Interviewer: The target is a lipocalin family protein from Bacteroides cellulosilyticus.

Its sequence: MKTFNFKWMAGMLLVMLCMGLSSCSDDDDDVDPSSLIGTWQLNHSKGYEIYDGEREDWDENDDSMFFRFETDGTCSEWEKGYEQDKEYGKYQIKGDKLIVIDSDSERSEATIKKLTSNRLELETKESGTDEYYDYSVFIKIQ

The starting nanobody, numbered sequentially: EVQLVESGGGLVQAGGSLRLSCVASGIWNHRNVLAWYRQPPGNERDWVATILRPRTDYADSVKGRFTVSRDNAKNTLYLQMNSLEPEDTATYYCWDHNRKIWGQGTLVTVSS

Folding the sequences together gives this model.
């Protein structure tokens, strides 16, 4: 029996059903990985998706989810009020890319567009027949 | 705590149609992955359909007959079921994947 909902749950970075291939760029601005350590709460998300000819747009204040990054390369995510059901993964930073492998071995990739001591901005995009774009702002809370 | 409440189940003759609804007490936004499952009598809960707008997907047994949709302004998930068959008889459950919560279920009985 096929359980399909897992194919769409690539964590908060939203990796489509596709890809998995990473592209590491060494000639972009590198980010300081130590600034990523801690707990981040989503604050805003704007983007769109085109899938099978249908389009959805969003531009939302959205405080409903959290990321946490640890020094040992583990990370976790959870919905506000439901942190006992948090999901775990592993992460790496390669250049300006944040790469997350979730507990189902699904790979996600986002571009770190801004990382300060209290602000993280991530861009996720996929091109091709189907398209996905998201720009999310997170605020550090711990 | 967010709760999910399904409605719209009932008794219908084969070939008929029903529309199920699931209303959330919290906010659903574009990131929420929502699904319908069903549990036939004496069997395990089976996946029926998933929506993350604009994306939808369906179990093979319901493709072309069932349509999942949602109205974020009303925090409501829908399942339109057409051309119902006795094999569709089950308790239907709403699932919020981000929060990992189920609704209480609504019974659909399809008579031959």
């Amino acid at each position: 029996m096929k359980t399909f909902n897992f194919k769409w749950m690539a964590g908060m970075l939203l990796v489509m059903l596709c890809m998995g291939l990473s592209s590491c760029s060494d000639d972009d601005d590198d980010v300081d990985p130590s600034s990523l350590i801690g707990t981040w709460q989503l604050n805003h998300s704007k983007g769109y998706e085109i899938y099978d000819g249908e389009r959805e747009d969003w531009d939302e204040n959205d405080d409903s989810m959290f990321f946490r990054f640890e020094t040992d390369g583990t990370c976790s995510e959870w919905e506000k009020g439901y942190e006992q059901d948090k999901e775990y993964g592993k992460y790496q930073i390669k250049g300006d890319k944040l790469i997350v492998i979730d507990s189902d071995s699904e790979r996600s990739e986002a571009t770190i567009k801004k990382l300060t001591s209290n602000r993280l901005e991530l861009e996720t995009k996929e091109s091709g027949t189907d398209e996905y774009y998201d720009y999310s702002v997170f605020i550090k809370i711990q | 705590e967010v709760q999910l409440v399904e409605s719209g189940g009932g008794l219908v003759q084969a070939g008929g149609s029903l529309r199920l609804s699931c209303v959330a007490s919290g906010i659903w936004n574009h990131r929420n992955v929502l699904a319908w499952y069903r549990q036939p009598p004496g069997n395990e809960r089976d996946w029926v359909a998933t929506i993350l707008r604009p994306r939808t997907d369906y179990a093979d047994s319901v493709k072309g007959r069932f349509t999942v949709s949602r109205d974020n302004a009303k925090n409501t998930l829908y399942l339109q079921m057409n051309s119902l068959e006795p094999e569709d008889t089950a308790t239907y459950y709403c699932w919020d994947h981000n929060r990992k919560i189920w609704g209480q279920g609504t019974l659909v009985t399809v008579s031959s």

Designer: No binder here has been made or tested; all structures and binding effects are predictions.

Interviewer: The first round tries H30G+L52R. Claim: it binds better than our reference, the starting design. Agree or disagree?

Designer: Disagree; predicted binding is far worse, with no reliable placement on the target. In CDR1, H30 hydrogen-bonds to target W58 and E60, and glycine has no side chain to offer them. L52, in CDR2, has no lasting contact to lose, but either substitution could be responsible.

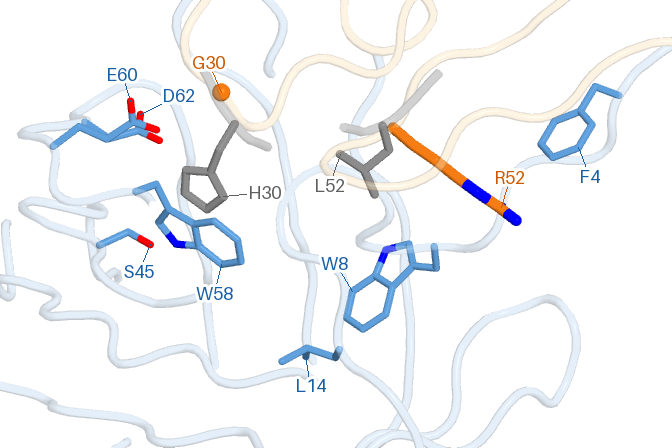
H30G+L52R near target W58 and E60, with old side chains gray, new ones orange and target residues blue. Here and below, any dashes link polar atoms that lie close in one sampled model; the discussion ignores those that don't recur across predictions.

Interviewer: Does R55Y+I101Y hurt binding?

Designer: Yes, it is predicted to hurt badly, leaving the binding position uncertain. R55, in the binder's CDR2, forms a salt bridge with target E49 and rests against M16 and Y51. Neutral tyrosine cannot keep that bridge. The other tyrosine adds bulk in CDR3, where I101 only grazes target Y82.

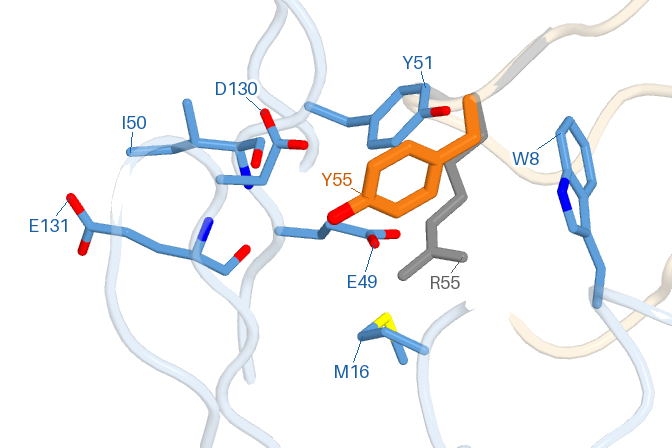
R55Y laid onto the earlier design's pose, near target M16, E49 and Y51.

Interviewer: Would L52D tighten or loosen the grip?

Designer: Loosen it, in the prediction. The aspartate merely brushes target N5 and K7, and the binder shifts. New contacts form, including a salt bridge from binder R55 to target E126, but binder R31 and N98 lose their bonds to target E79. That trade may explain the decline.

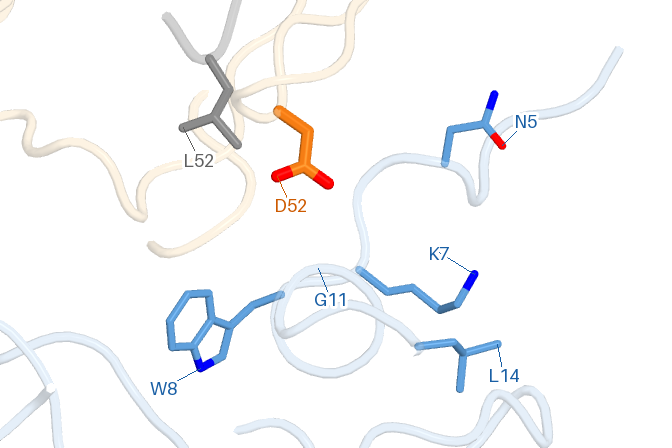
L52D near target N5, K7 and W8.

Interviewer: Does R31P+L52F make this a weaker binder?

Designer: Yes, a much weaker predicted binder, with no dependable pose. In CDR1, R31 forms salt bridges with target D62 and E79, hydrogen-bonds to S64 and lies against M12, L42 and M65. Proline lacks that reach and charge and constrains the backbone, though the bulkier F52 may also contribute.

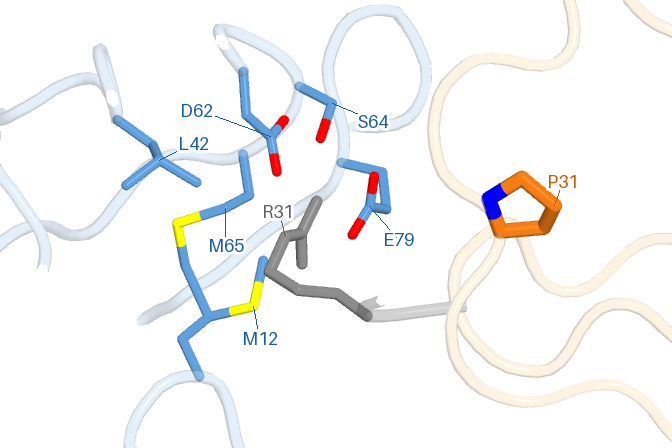
R31P laid onto the earlier design's pose, near target D62, S64, M65 and E79.

Interviewer: Does H97Y leave the target bound more firmly than the reference does?

Designer: Yes, more firmly, as modelled, so it becomes the reference. The contacts don't explain why. H97, in CDR3, skims target F6 and E87, while the tyrosine has no consistent partner. Binder R31 even loses contact with target M12 and L42, as does binder P54 with target Y51.

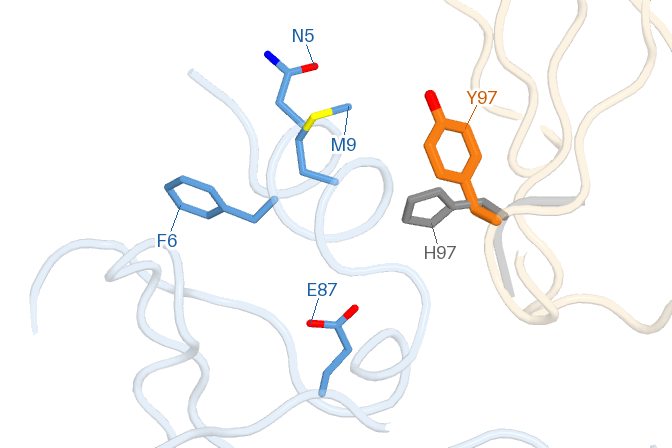
H97Y near target F6 and E87.

Interviewer: Claim: H30L+T56V binds better than the new reference. Agree or disagree?

Designer: Disagree; computed binding is far worse, and the pose is unresolved. Leucine is hydrophobic and cannot reproduce H30's side-chain hydrogen bonding beside target W58 and E60. Binder T56, in CDR2, hardly reaches target F4. Both replacements of H30 fare poorly, which suggests the histidine matters, though neither is tested alone.

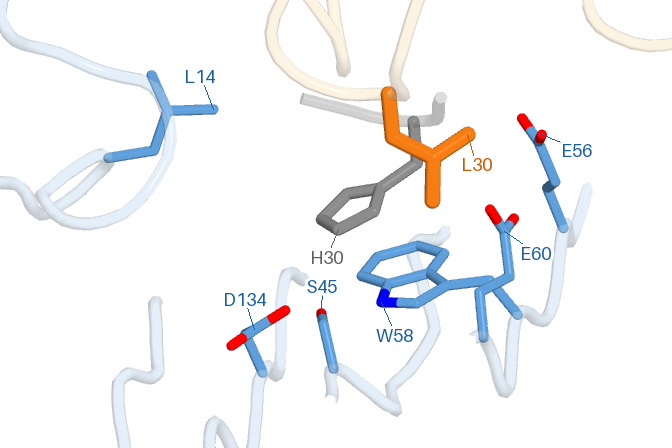
H30L near target W58 and E60.

Interviewer: Does N29D+L52I hurt binding?

Designer: Yes, severely in the prediction, with no convincing pose. N29, in CDR1, touches target E60 and hydrogen-bonds to D62, so aspartate could be repelled by both. Binder L52 now leans on target W8, and isoleucine's different branching might disturb that fit.

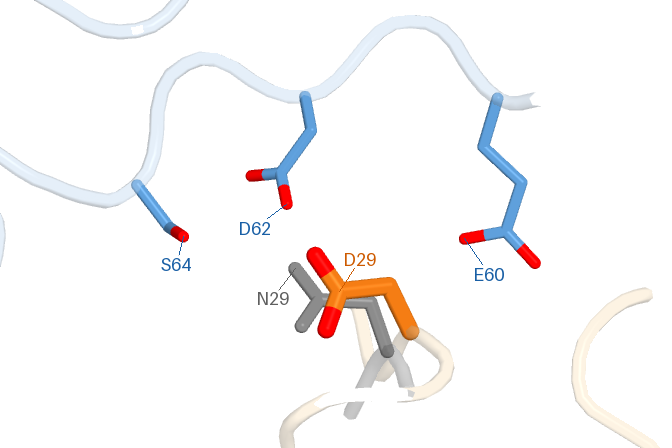
N29D near target E60, D62 and S64.

Interviewer: Would L52A+R53G tighten or loosen the grip?

Designer: Neither, likely; predicted binding is about equal, and the reference stays. Alanine gives up target W8 and just grazes F6 and E49. Glycine loses the CDR2 salt bridge from R53 to target E56, while binder P54 regains target Y51. Apparently neither long side chain is essential in this pose.

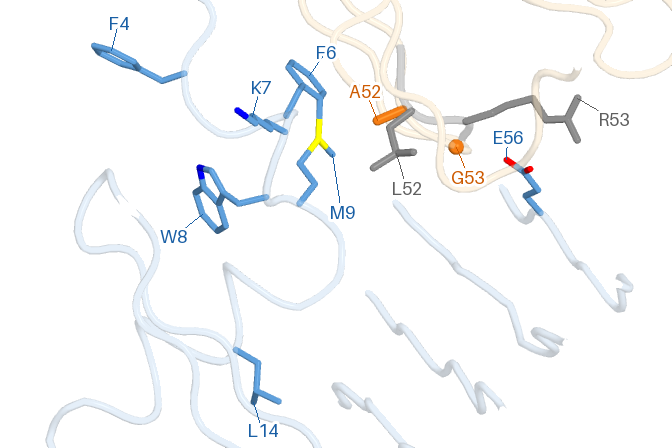
L52A+R53G near target F6, W8 and E56.

Interviewer: Does N29F+K100R make this a weaker binder?

Designer: Not weaker; it is predicted to be stronger, and both substitutions carry forward. F29 lies against target E60 and D62 without asparagine's hydrogen bond. In CDR3, R100 keeps lysine's contact with target D85 and salt bridge with E87. The pose shifts too, so neither substitution can claim the gain.

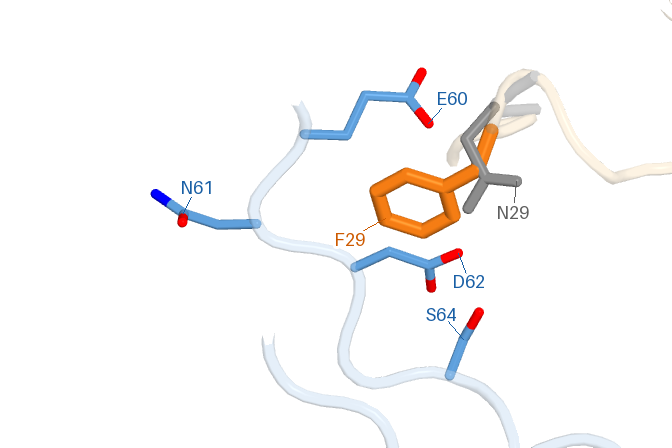
N29F near target E60, N61 and D62.

Interviewer: Does N32S+L52I leave the target bound more firmly?

Designer: No, far less firmly in the prediction, which finds no trustworthy pose. N32, in CDR1, only brushes target E79, and binder L52 again lacks a regular partner, so contacts explain little. L52I features in both this setback and the one with N29D, making it a suspect without isolating it.

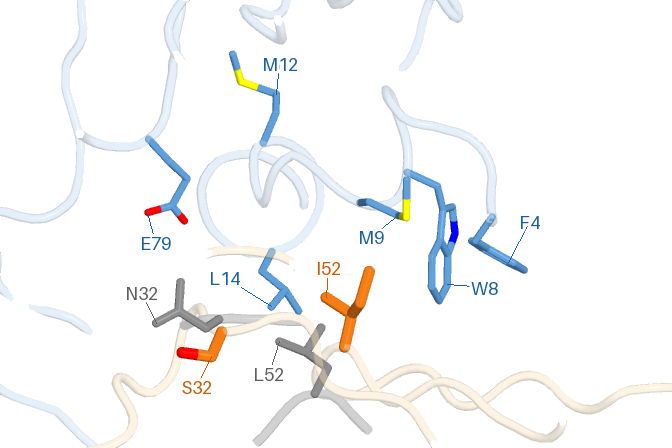
N32S+L52I near target W8, M12 and E79.

Interviewer: Claim: R99K binds better than the reference. Agree or disagree?

Designer: Disagree; modelled binding is far worse, with no credible placement. R99, in CDR3, lies against target E79 and Y82. Lysine keeps the positive charge, so charge alone is not enough. Arginine's broad, flat guanidinium group probably suits this acidic and aromatic surface better.

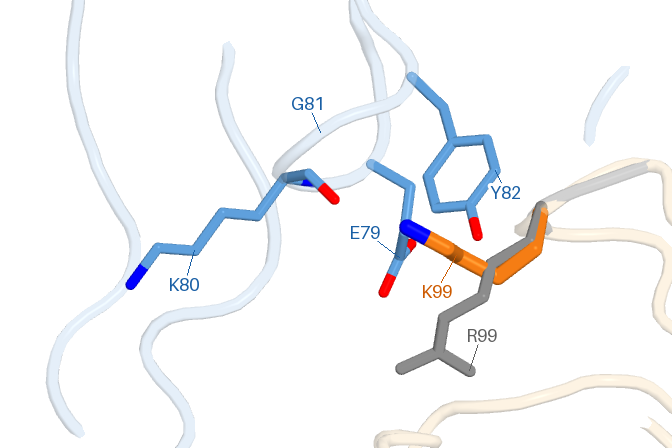
R99K laid onto the earlier design's pose, near target E79 and Y82.

Interviewer: Does R31V+N98L hurt binding?

Designer: Yes, the predicted loss is large, and the pose is in doubt. Valine cannot replace R31's salt bridges to target D62 and E79 or its side-chain bonding to S64. In CDR3, polar N98 also touches target E79, so both substitutions offer that acid hydrophobic neighbors, plausibly a poor match.

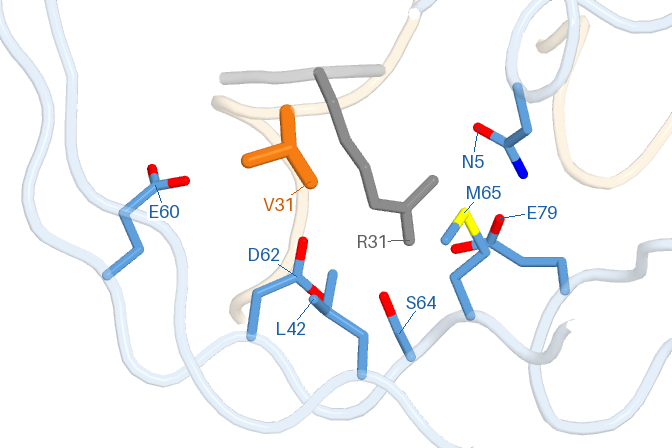
R31V laid onto the earlier design's pose, near target D62, S64 and E79.

Interviewer: Would F29L+R99M tighten or loosen the grip?

Designer: Loosen it greatly, as computed, with no clear pose. Leucine offers target E60 and D62 less surface than phenylalanine. Methionine, like lysine, lacks the guanidinium that R99 brings to target E79 and Y82. That fits the R99K result, although F29L may share the blame.

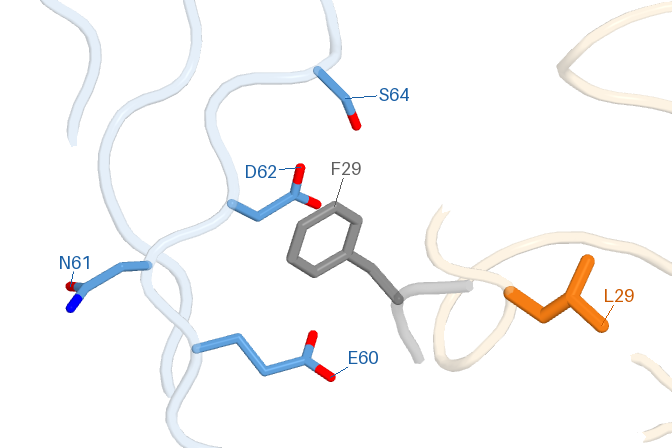
F29L laid onto the earlier design's pose, near target E60 and D62.

Interviewer: Does F29K+P54L make this a weaker binder?

Designer: Not weaker; predicted binding is stronger, and this becomes the reference. K29 keeps contact with target E60 and D62, where positive charge should suit, and hydrogen-bonds to the backbone of N61. In CDR2, P54 touches target E49 and E56. Leucine lies against target Y51, E54, R55 and E56, and its backbone hydrogen-bonds to E49, perhaps using the amide hydrogen proline lacks.

The pose also shifts, bringing binder R31, V33 and L52 against target M12, F6 and G11, respectively. Either substitution could drive the gain.

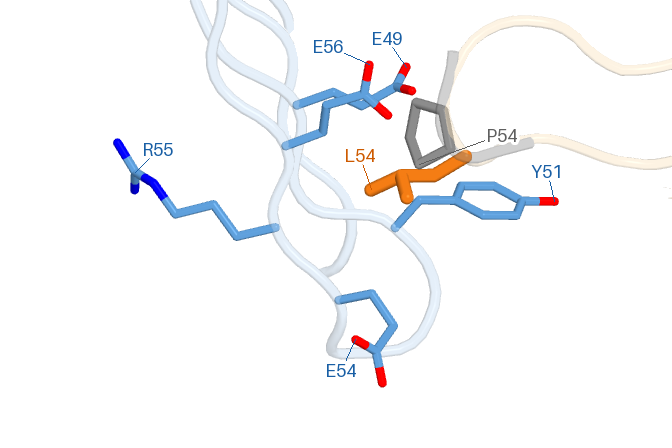
P54L near target E49, Y51, E54, R55 and E56.

Interviewer: Does L54N+R55Y leave the target bound more firmly?

Designer: No, less firmly, by the prediction. N54 keeps the backbone bond to target E49 and contact with Y51, but loses target E54, R55 and E56. Binder Y55 rests against target F4, F6 and Y51, giving up arginine's salt bridges to E49 and E126. Binder R31 also loses target M12. Aromatic contact seemingly does not repay these combined losses.

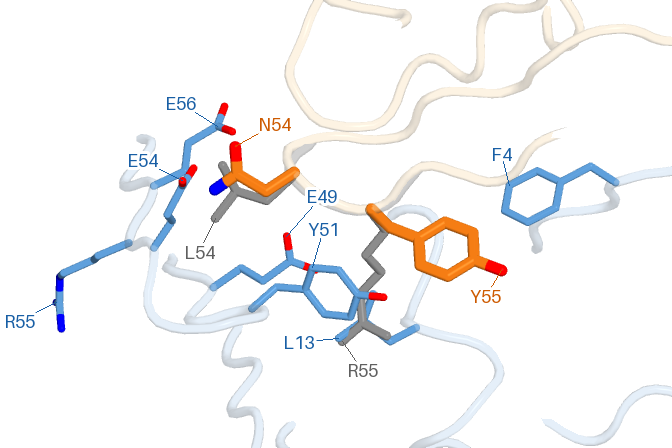
L54N+R55Y near target F4, E49, Y51 and E56.

Interviewer: Claim: Y97N+I101T binds better than the reference. Agree or disagree?

Designer: Disagree; it is predicted to be about equal, so the reference stays. Where Y97 skims target F6 and E87, asparagine settles against F6 and hydrogen-bonds to its backbone. Threonine loses most of I101's contact with target Y82, and binder R31 loses its hydrogen bond to target S64. Gains and losses may cancel.

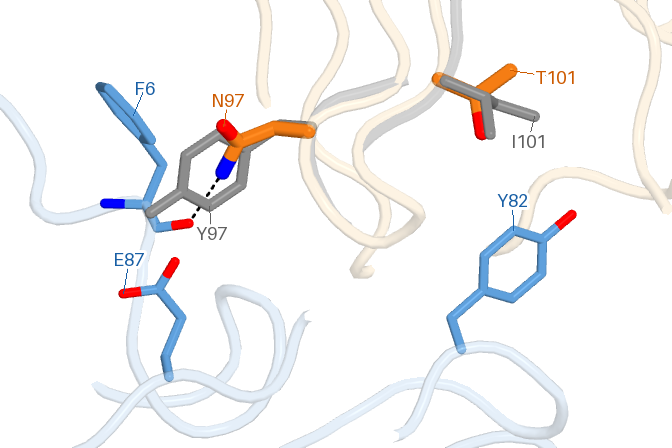
Y97N+I101T near target F6, Y82 and E87.

Interviewer: Which design is best overall?

Designer: The one carrying N29K+P54L+H97Y+K100R. Its predicted binding is far better than the starting design's, and its interface is modelled with confidence.

Its sequence: EVQLVESGGGLVQAGGSLRLSCVASGIWKHRNVLAWYRQPPGNERDWVATILRLRTDYADSVKGRFTVSRDNAKNTLYLQMNSLEPEDTATYYCWDYNRRIWGQGTLVTVSS

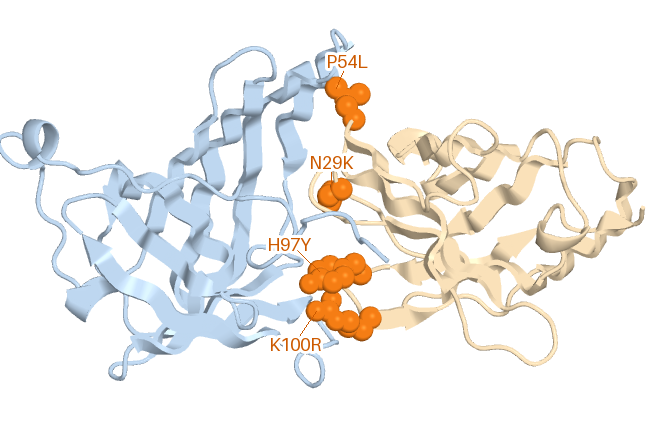
The whole final complex, with the target pale blue, the binder pale orange and side chains that differ from the start as orange spheres.

Interviewer: What does this target want from a binder?

Designer: The predictions favor positive charge facing its acidic patches: binder R31 at target D62 and E79, binder R55 at target E49 and E126, and binder R100 at target E87. The clearest preference is for arginine at binder position 99, against target E79 and Y82, where even lysine falls far short.

They also favor binder H30 beside target W58 and E60, K29 beside target E60 and D62, and L54 along the target strands carrying Y51 and E56, though that evidence comes from paired substitutions. Tyrosine beats histidine at binder position 97 for no evident reason, and asparagine may serve there too.

The predictions argue against aspartate at binder position 52 and, less directly, against isoleucine there, aspartate at 29, or removing the charge at 31 or 55. Not every salt bridge seems necessary, however, since R53G paired with L52A leaves predicted binding about the same.